# Mutating an antibody Fv against a Staphylococcus ArsR/SmtB transcription factor

The binder covers a patch of helices, loops and a little strand on a Staphylococcus ArsR/SmtB family transcription factor. Leucines lie there among histidines, serines and glutamates.

Target: MPSHRSDFDTLTRVTQIFKALSDINRILIMELLQEGEASVGHISHSLSLTQSNVSHQLKLLKSVNLVKSKRQGQSMIYSLDDQHVSTLLKQAI

Starting Fv: VH: QVQLKQSGAELVRPGASVKLSCKASGYIFTFDAANWLKKRPGQGLEWIARIHPFNGRVYYNENFKDKATLTAEKSSSNVYMQLSSLTSEDSAVYFCAREEYIDDDGQEEIMDVWGTGTTVTVSS VL: DIVMTQSQKFMSTSGGDRVSITCKTSQNVGGNLAWFQQKPGQSPKLLIYSASKRATGVSDRFTGSGSGTEFIFTISYAQSEDLADYFCHQIGSDTSTFGAGTKLELK

Predicted complex (target, then binder):
């Protein structure tokens, strides 16, 4: 079997996912990103939230590996980190 | 091809209601806002309201908050505007327009794509 | 709401001349100003955004300038296809407003 550390890392990630899902704005951002990747400005526009609010939420989501970013021109583009995040979100609603 | 297709002309009686539609295609419907605007002959454009289809949030021009109701249907990529208690003053061409986010430091949103307009005629 | 004032309802051209249209705003909008063209029976067309930037496919004969509360839209030399109504426009956080428009006519 894989090491005990592998199981602990999984439980830590699950814990972080539940913490991220405890906020409605973070859930809305993740739900929007299931439809496609987007910048802070696009997410702010789509959800009618301030850019500072959206940026803050994305920082939290990125810190727990629920979203990832890439640079495109002068903008940072965000997406869901992997297919497991997308599947989990769809099951939670 | 980004497109907004509006419903056909309406001939209605005073006091009635009408529901206009605007179907979006060629872009992710929930990423951009939609606007409705009024144009009467000899007058300028009047902004009626903006809807964010993702969550249904609406911002109304105060002069239209008792006249217009905006809704969106994500499954069909449709935006609707219902006009109530119609009078001759409501006879106009009504446009829908996409409000797209752009990454610009001067202006962050533009109304870049417009429908062709829906003529509403209120007659006795 | 921000009031958008276009003091000239009508402007005349004999063709080939320079035409300038002014828009004044009741509050400082920075560079948040757009210009639209509308021909009879047609939808508005975005020409200028962010006060001075041309939209895709718009001729370089159309320019915009200004900031704050006073903005100018210029056609470097007017052509017959430029006969239309021209509107300034701004998008606020909650609301959006248009100028009353300026009609460009043939002398």
């Amino acid at each position: 079997m894989p090491s005990h550390r592998s199981d602990f890392d999984t439980l830590t990630r699950v814990t972080q996912i539940f913490k991220a899902l405890s906020d409605i704005n973070r859930i809305l951002i993740m739900e929007l990103l299931q439809e496609g990747e987007a910048s802070v400005g696009h997410i702010s526009h789509s959800l009618s939230l301030t850019q500072s609010n959206v940026s803050h939420q994305l920082k939290l989501l990125k810190s727990v590996n629920l979203v990832k970013s890439k640079r495109q021109g002068q903008s940072m583009i965000y997406s869901l980190d992997d297919q497991h995040v997308s599947t989990l979100l769809k099951q939670a609603i | 091809q980004v497109q907004l297709k509006q419903s056909g002309a309406e001939l209605v009686r005073p006091g009635a209601s009408v529901k206009l539609s605007c179907k979006a295609s060629g872009y992710i419907f929930t990423f951009d806002a939609a606007n409705w605007l009024k144009k009467r002959p000899g007058q300028g454009l009047e902004w009626i309201a903006r809807i964010h289809p993702f969550n249904g949030r609406v911002y109304y021009n105060e002069n239209f908050k008792d006249k217009a109701t905006l809704t969106a249907e994500k499954s069909s990529s449709n935006v609707y505007m219902q006009l109530s208690s119609l009078t001759s003053e409501d006879s106009a061409v009504y446009f829908c327009a996409r409000e797209e986010y752009i990454d610009d430091d001067g202006q962050e949103e533009i109304m870049d794509v417009w429908g062709t307009g829906t003529t509403v005629t209120v007659s006795s | 709401d921000i009031v958008m004032t276009q003091s000239q309802k009508f402007m005349s051209t004999s063709g080939g001349d320079r035409v300038s249209i002014t828009c004044k705003t009741s509050q400082n909008v920075g560079g948040n100003l757009a210009w639209f063209q509308q021909k009879p029976g047609q939808s508005p067309k975005l020409l200028i955004y962010s006060a001075s930037k041309r939209a895709t496919g718009v001729s370089d004969r159309f320019t915009g300038s200004g900031s704050g509360t006073e903005f100018i839209f210029t056609i470097s030399y007017a052509q017959s296809e430029d006969l239309a109504d021209y509107f300034c426009h701004q998008i606020g956080s909650d609301t959006s407003t248009f100028g009353a428009g300026t009609k460009l006519e043939l002398k």

Every gain, loss or tie described here is a computational estimate rather than a measurement, as is every structure. Numbering is sequential along each chain. The starting Fv, which has no reliable pose on the target, is the first working design.

## Design 1: heavy-chain Y101T

Threonine replaces a CDR-H3 tyrosine whose contacts are unknown. Set against the working design, the variant is a weaker predicted binder. It also lacks a reliable pose, so contacts cannot explain the loss.

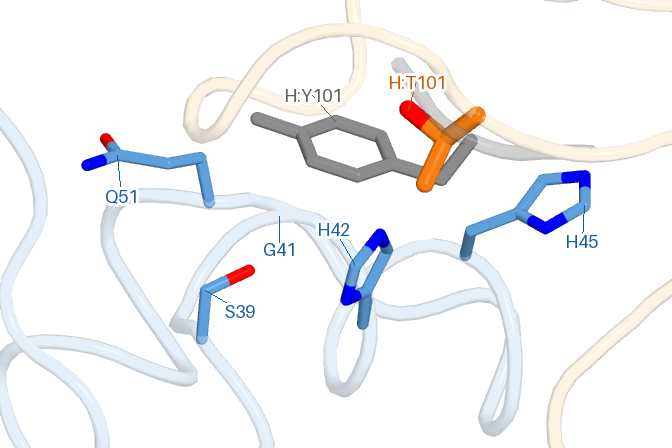
Heavy-chain Y101T, old side chain gray and new orange, with target S39, G41, H42, H45 and Q51 in blue. Only one of the repeated predictions is pictured each time, with dashes for its possible hydrogen bonds; some don't hold up in repeat predictions, and the text doesn't count them.

## Design 2: heavy-chain F31T

A CDR-H1 phenylalanine with no assigned partners becomes a small, polar threonine. In the model, this renders the Fv less sticky toward the target. No pose emerges to show why.

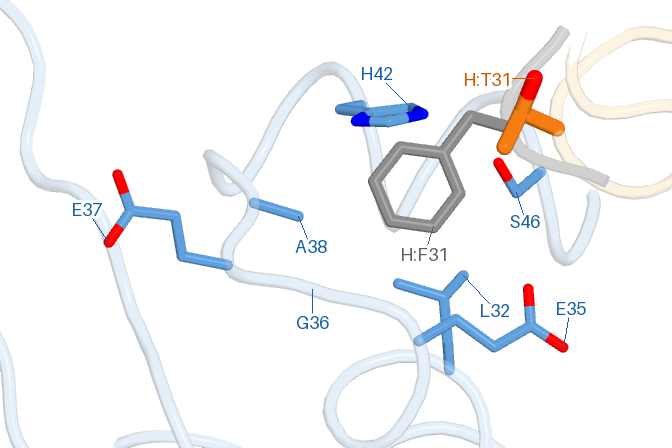
Heavy-chain F31T with target L32, G36, A38, H42 and S46.

## Design 3: heavy-chain I28F, Y59T and E100I

One residue changes in each heavy-chain CDR, none with known contacts. The prediction flags an affinity loss. Placement stays uncertain, and no single mutation can be blamed.

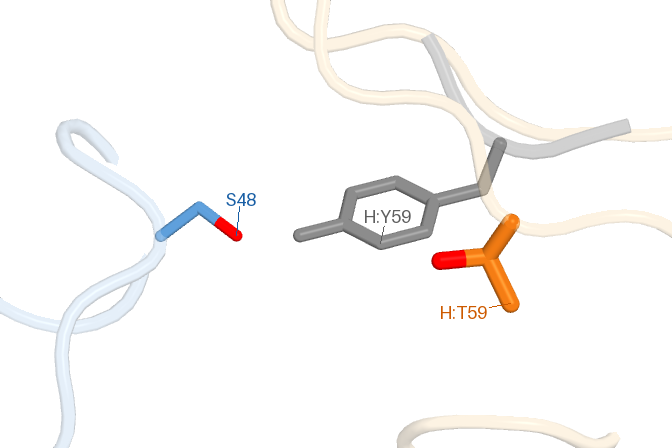
Heavy-chain Y59T with target S48.

## Design 4: heavy-chain F54L

Leucine replaces a CDR-H2 phenylalanine whose partners are unknown. The computed outcome is a far more stable complex. A clear pose appears, with heavy-chain L54 nestled against target L28, L32, S46 and L47. A branched aliphatic side chain probably fits this leucine cluster better than a broad ring. F54L is carried forward.

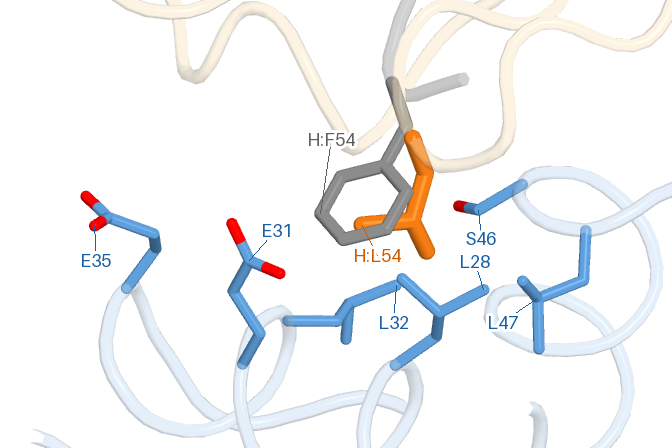
Heavy-chain F54L with target L28, L32, S46 and L47.

## Design 5: heavy-chain T30Y, R57Y and Q107V

T30 in CDR-H1 grazes target L32, E35 and S46, R57 in CDR-H2 hydrogen-bonds to the target S48 backbone, and Q107 in CDR-H3 has no lasting partner. The variant is predicted to bind far more weakly than the working design.

Heavy-chain Y30 rests on target E35, but the other new residues make no steady contact, and heavy-chain L54 leaves target S46. The lost backbone bond may contribute, as may added bulk.

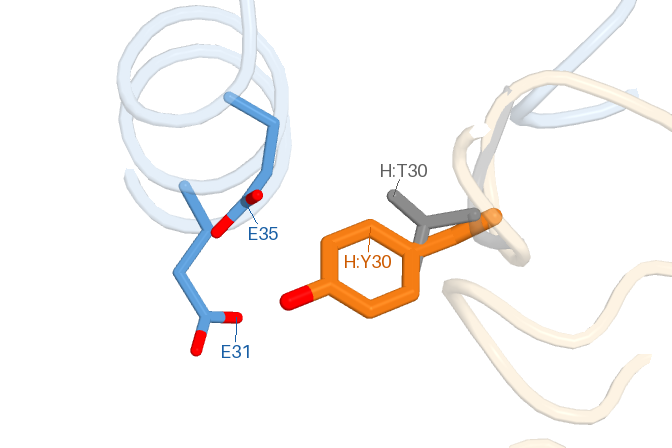
Heavy-chain T30Y with target E31 and E35.

## Design 6: heavy-chain N55S

N55 in CDR-H2 lies against target L47 and hydrogen-bonds to its backbone. Serine makes the modelled Fv stickier.

Heavy-chain S55 meets target L28, while heavy-chain D32 and H52 gain hydrogen bonds to target H45 and the S46 backbone, respectively. Some contacts go, including the heavy-chain F31 backbone bond to target H42. The smaller residue may let the loops settle more favorably. N55S joins the working design.

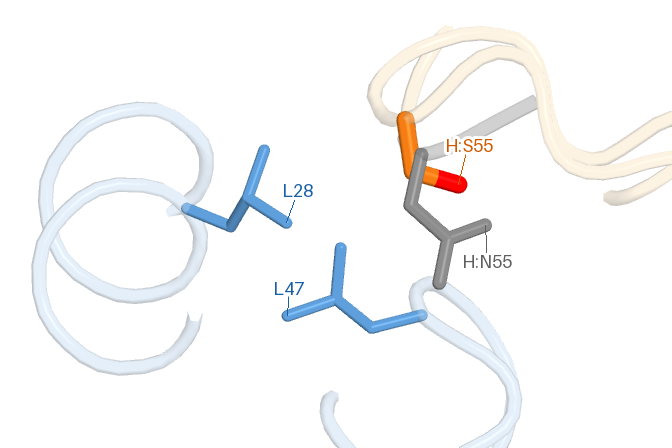
Heavy-chain N55S with target L28 and L47.

## Design 7: heavy-chain H52Y

H52 in CDR-H2 hydrogen-bonds to the backbone of target H45 and S46 and leans on S48. Tyrosine is flagged for a predicted drop in affinity. It keeps only the S48 contact, and heavy-chain Y59 stops packing there. Losing the backbone bonds without compensation is a plausible cause.

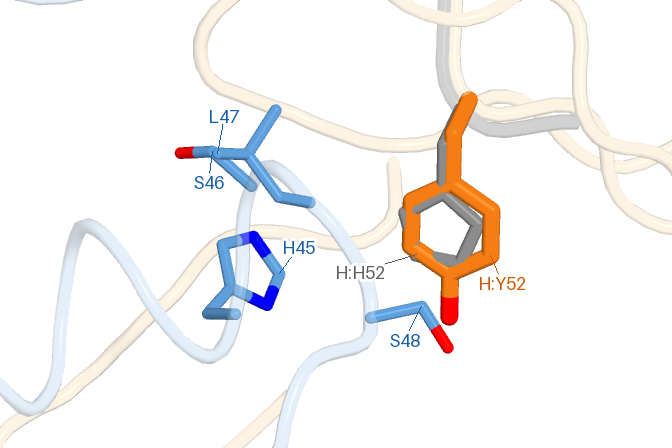
Heavy-chain H52Y with target H45, S46, L47 and S48.

## Design 8: heavy-chain F31L, Y59P and E100D

F31 sits against target L32, G36, A38 and H42, its backbone bonding to S46. Y59 in CDR-H2 packs and hydrogen-bonds with target S48, and E100 in CDR-H3 brushes target H45. Together the mutations greatly destabilize the computed complex. No reliable pose remains, perhaps because aromatic surface is lost or proline distorts CDR-H2.

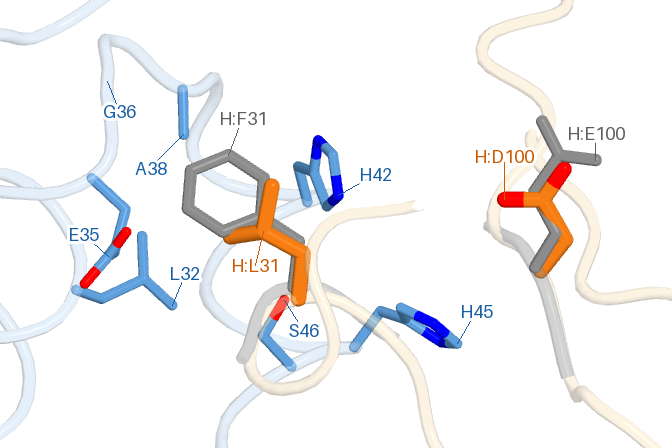
Heavy-chain F31L and E100D with target L32, A38, H42, H45 and S46.

## Design 9: heavy-chain E99Q, E100G and E108D

In CDR-H3, the E99 backbone hydrogen-bonds to target H45, while heavy-chain E100 and E108 skim target H45 and Q51, respectively. Against the working design, this variant is a stronger predicted binder.

Heavy-chain Q99 keeps the backbone bond, and heavy-chain D103 and Q107 gain hydrogen bonds to target S39 and Q51, respectively. Heavy-chain H52 loses its bond to target H45. Reduced charge or added flexibility may reposition CDR-H3, but no mutation is isolated. All three are carried forward.

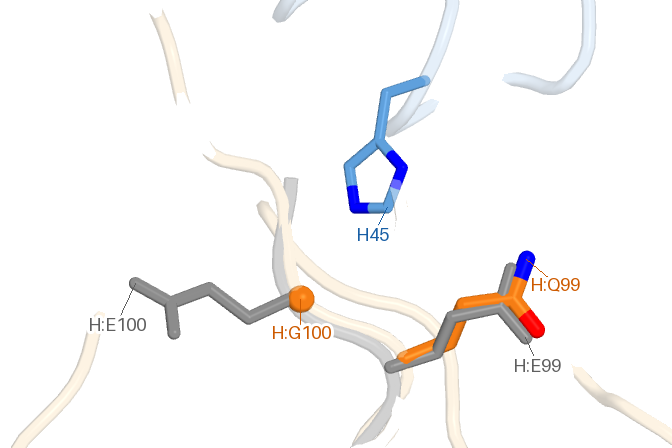
Heavy-chain E99Q and E100G with target H45.

## Design 10: heavy-chain L54I, Q99E and G106Y

L54 contacts target L28, E31, L32 and L47. In CDR-H3, the Q99 backbone bonds to target H45, and G106 has no steady partner. The mutations leave the Fv less sticky in the model. Heavy-chain I54 misses target L28, which may outweigh new hydrogen bonds to target H42 and H45, though the other mutations could contribute.

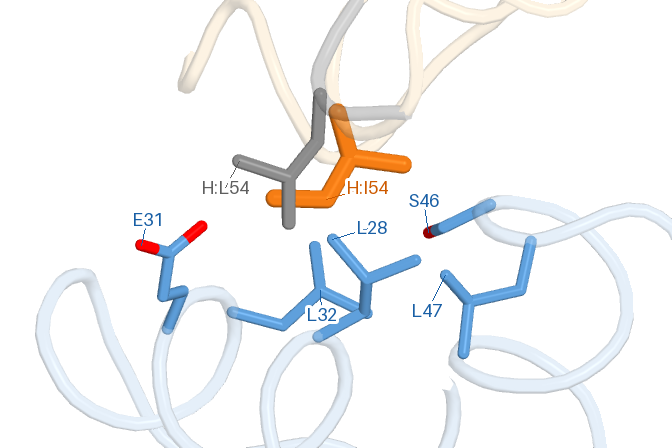
Heavy-chain L54I with target L28, E31, L32 and L47.

## Design 11: heavy-chain R57K

R57 donates a hydrogen bond to the target S48 backbone. Lysine registers as roughly neutral for predicted affinity and is not kept. It only grazes target S48, suggesting that this bond is dispensable, at least while the positive charge remains.

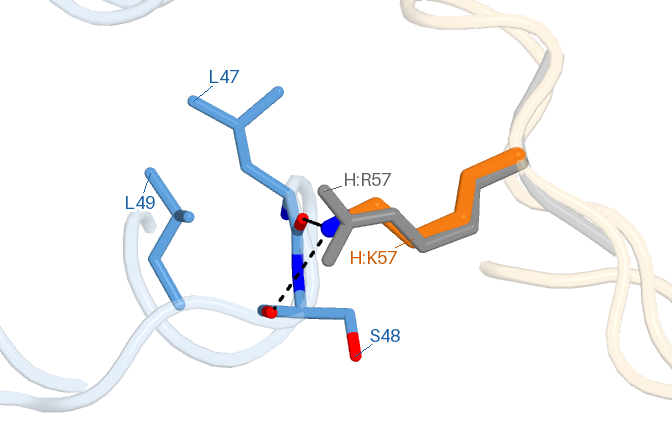
Heavy-chain R57K with target L47, S48 and L49.

## Design 12: heavy-chain Q107G

Q107 hydrogen-bonds to target Q51. Glycine leaves the computed stability about unchanged, and the working design stands. The contact vanishes, so it may be worth little more than the bonds both glutamines could make with water.

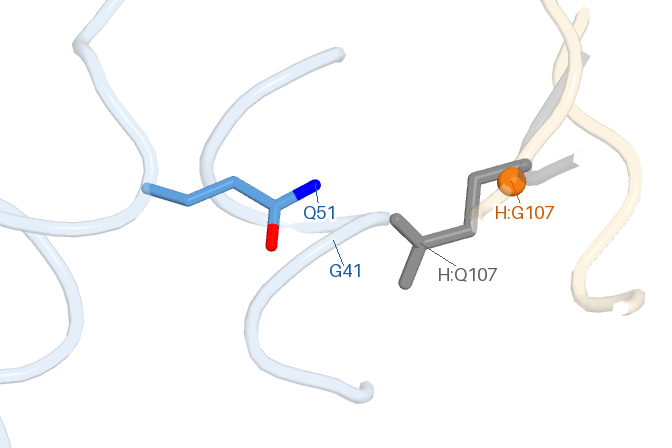
Heavy-chain Q107G with target G41 and Q51.

## Design 13: heavy-chain H52Y and V58I, light-chain G92S

Heavy-chain H52 now bonds to the target S46 backbone and touches S48. Neither V58 in CDR-H2 nor G92 in CDR-L3 steadily contacts the target. The variant is predicted to bind about as well as the working design and is not adopted.

Heavy-chain Y52 covers target S46 and S48, and the heavy-chain F31 backbone gains a bond to target H45. These gains may offset the missing histidine bond and packing lost at target A38 and S48.

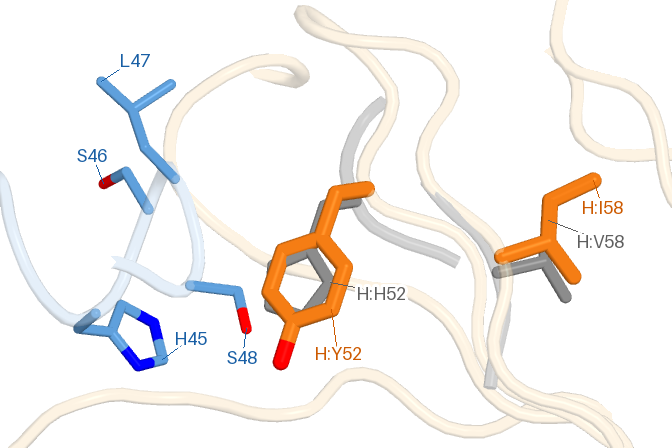
Heavy-chain H52Y and V58I with target H45, S46, L47 and S48.

## Design 14: heavy-chain D32N, G100S and E109A

All three positions meet target H45: D32 in CDR-H1 and E109 in CDR-H3 hydrogen-bond to it, and G100 brushes it. The mutations render the modelled Fv far less sticky.

Both bonds disappear, along with other CDR-H3 bonds to target S39, H45 and Q51. The carboxylates probably anchor this histidine, although replacing the glycine may also disturb the loop.

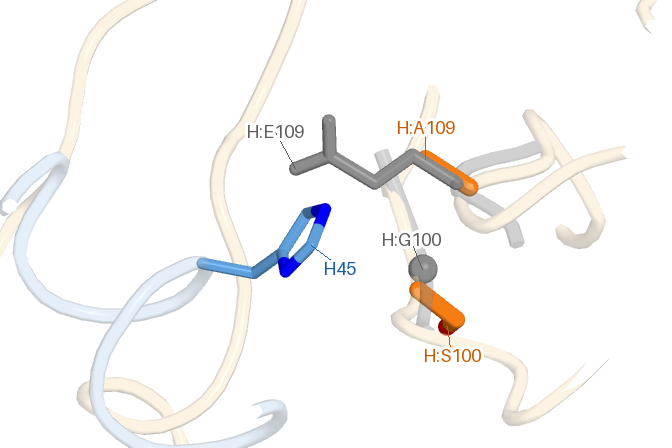
Heavy-chain E109A and G100S with target H45.

## Design 15: heavy-chain T30I, Y59L and G100Q

T30 lightly touches target L32, E35 and S46, heavy-chain Y59 hydrogen-bonds to target S48, and G100 skims target H45. The calculation flags a large affinity loss.

Heavy-chain I30 packs against target L32 and E35, but heavy-chain L59 hardly reaches target S48, and the bond to target S39 breaks. Losing the tyrosine or the flexible glycine could be responsible.

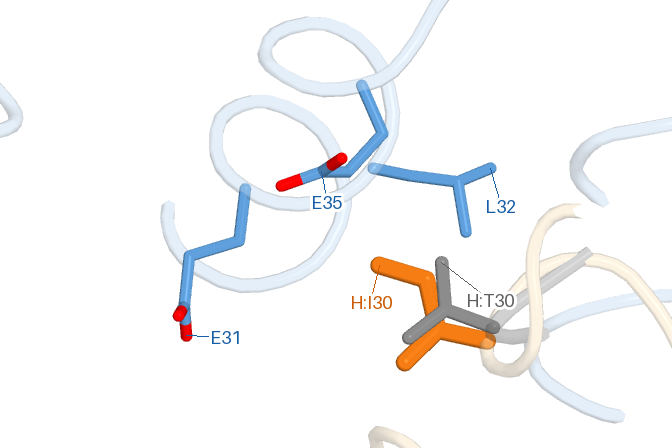
Heavy-chain T30I with target E31, L32 and E35.

## Design 16: heavy-chain I28D, S55T and Y59K

I28 in CDR-H1 rests on target E35, S55 on target L28, and Y59 on target S48. The predicted outcome is a much less stable complex, with no dependable pose. Aspartate may repel target E35, though crowding by threonine or loss of the tyrosine could also matter.

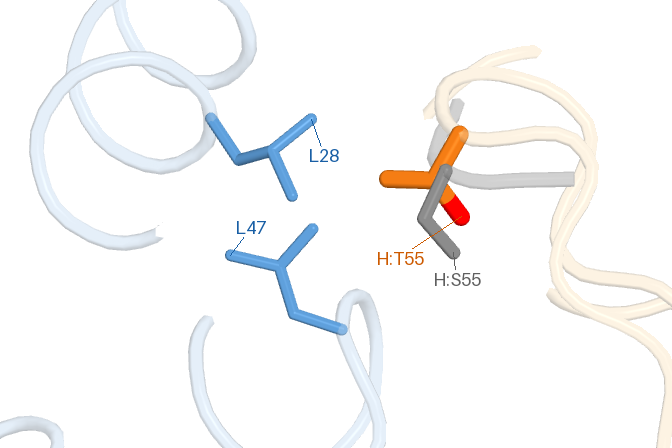
Heavy-chain S55T, laid onto the earlier design's pose, with target L28 and L47.

## Design 17: heavy-chain H52Y

This mutation returns alone, now with the altered CDR-H3, replacing a histidine that bonds to the target S46 backbone and touches S48. The variant is a roughly equivalent binder by prediction and is not kept.

Heavy-chain Y52 lies against target S46 and S48, and the heavy-chain F31 backbone bonds to target H45. Unlike in design 7, the histidine has no bond to target H45 to lose, which may make it cheaper to replace.

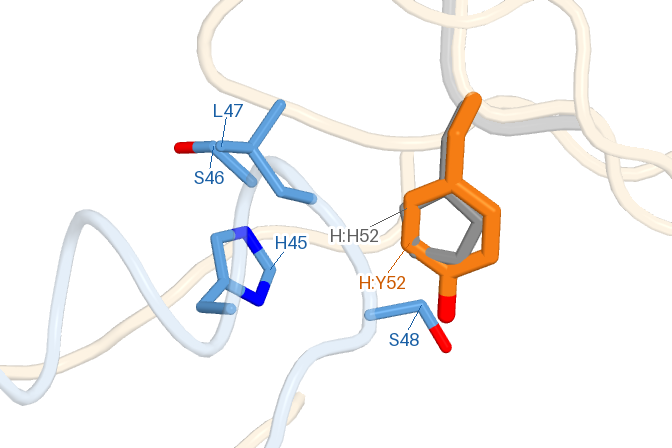
Heavy-chain H52Y with target H45, S46, L47 and S48.

## Design 18: heavy-chain L54E, G100P and Y101Q

L54 occupies the target's leucine cluster beside E31. In CDR-H3, G100 grazes target H45, and Y101 lies across target G41, H42 and H45. These mutations make the Fv far less sticky in the model, and its pose becomes uncertain. A charge among leucines, a stiffened loop and a missing ring are all plausible causes.

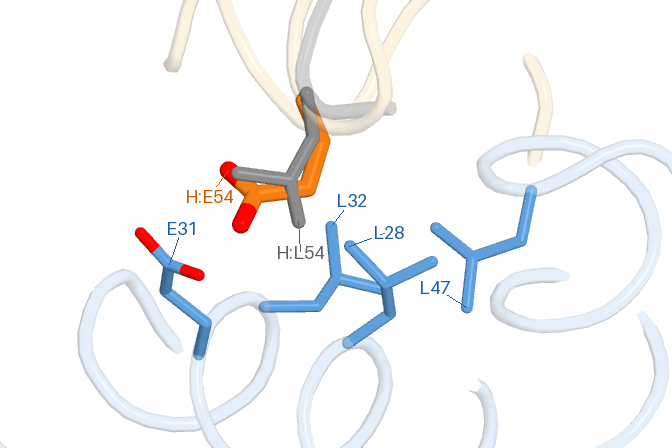
Heavy-chain L54E, laid onto the earlier design's pose, with target L28, E31, L32 and L47.

## Heavy-chain F54L, N55S, E99Q, E100G and E108D together

Design 9 is the best overall, with a confidently modelled interface and far stronger predicted binding than the start.

Final Fv: VH: QVQLKQSGAELVRPGASVKLSCKASGYIFTFDAANWLKKRPGQGLEWIARIHPLSGRVYYNENFKDKATLTAEKSSSNVYMQLSSLTSEDSAVYFCARQGYIDDDGQDEIMDVWGTGTTVTVSS VL: DIVMTQSQKFMSTSGGDRVSITCKTSQNVGGNLAWFQQKPGQSPKLLIYSASKRATGVSDRFTGSGSGTEFIFTISYAQSEDLADYFCHQIGSDTSTFGAGTKLELK

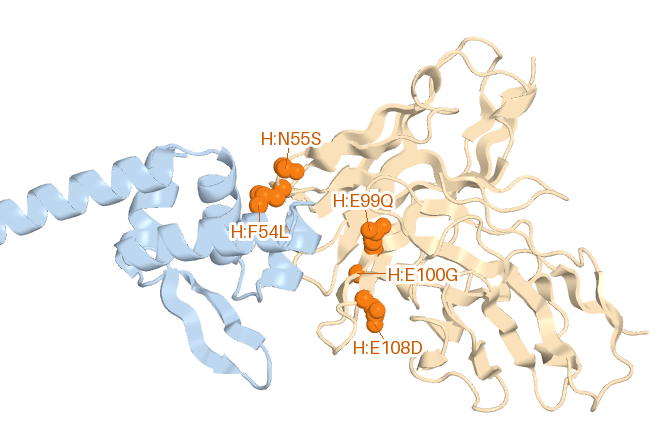
The whole final complex, target pale blue and binder pale orange, with side chains that differ from the start as orange spheres.

## What this target wants

The predictions favor an interface carried by the heavy chain. The clearest preferences are leucine at heavy-chain 54, against target L28, L32 and L47, and a small serine at heavy-chain 55. They also favor keeping the rings of heavy-chain F31 and Y101, both beside target H42.

Grouped mutations suggest, less firmly, keeping heavy-chain Y59 on target S48, acidic heavy-chain D32 and E109 around target H45, and glycine at heavy-chain 100. Heavy-chain R57K and Q107G are tolerated, while H52Y depends on its surroundings.

The predictions disfavor phenylalanine at heavy-chain 54, along with combinations that put acids beside the target's leucines or E35, introduce proline into the contacting loops, or strip target H45 of its hydrogen-bond partners.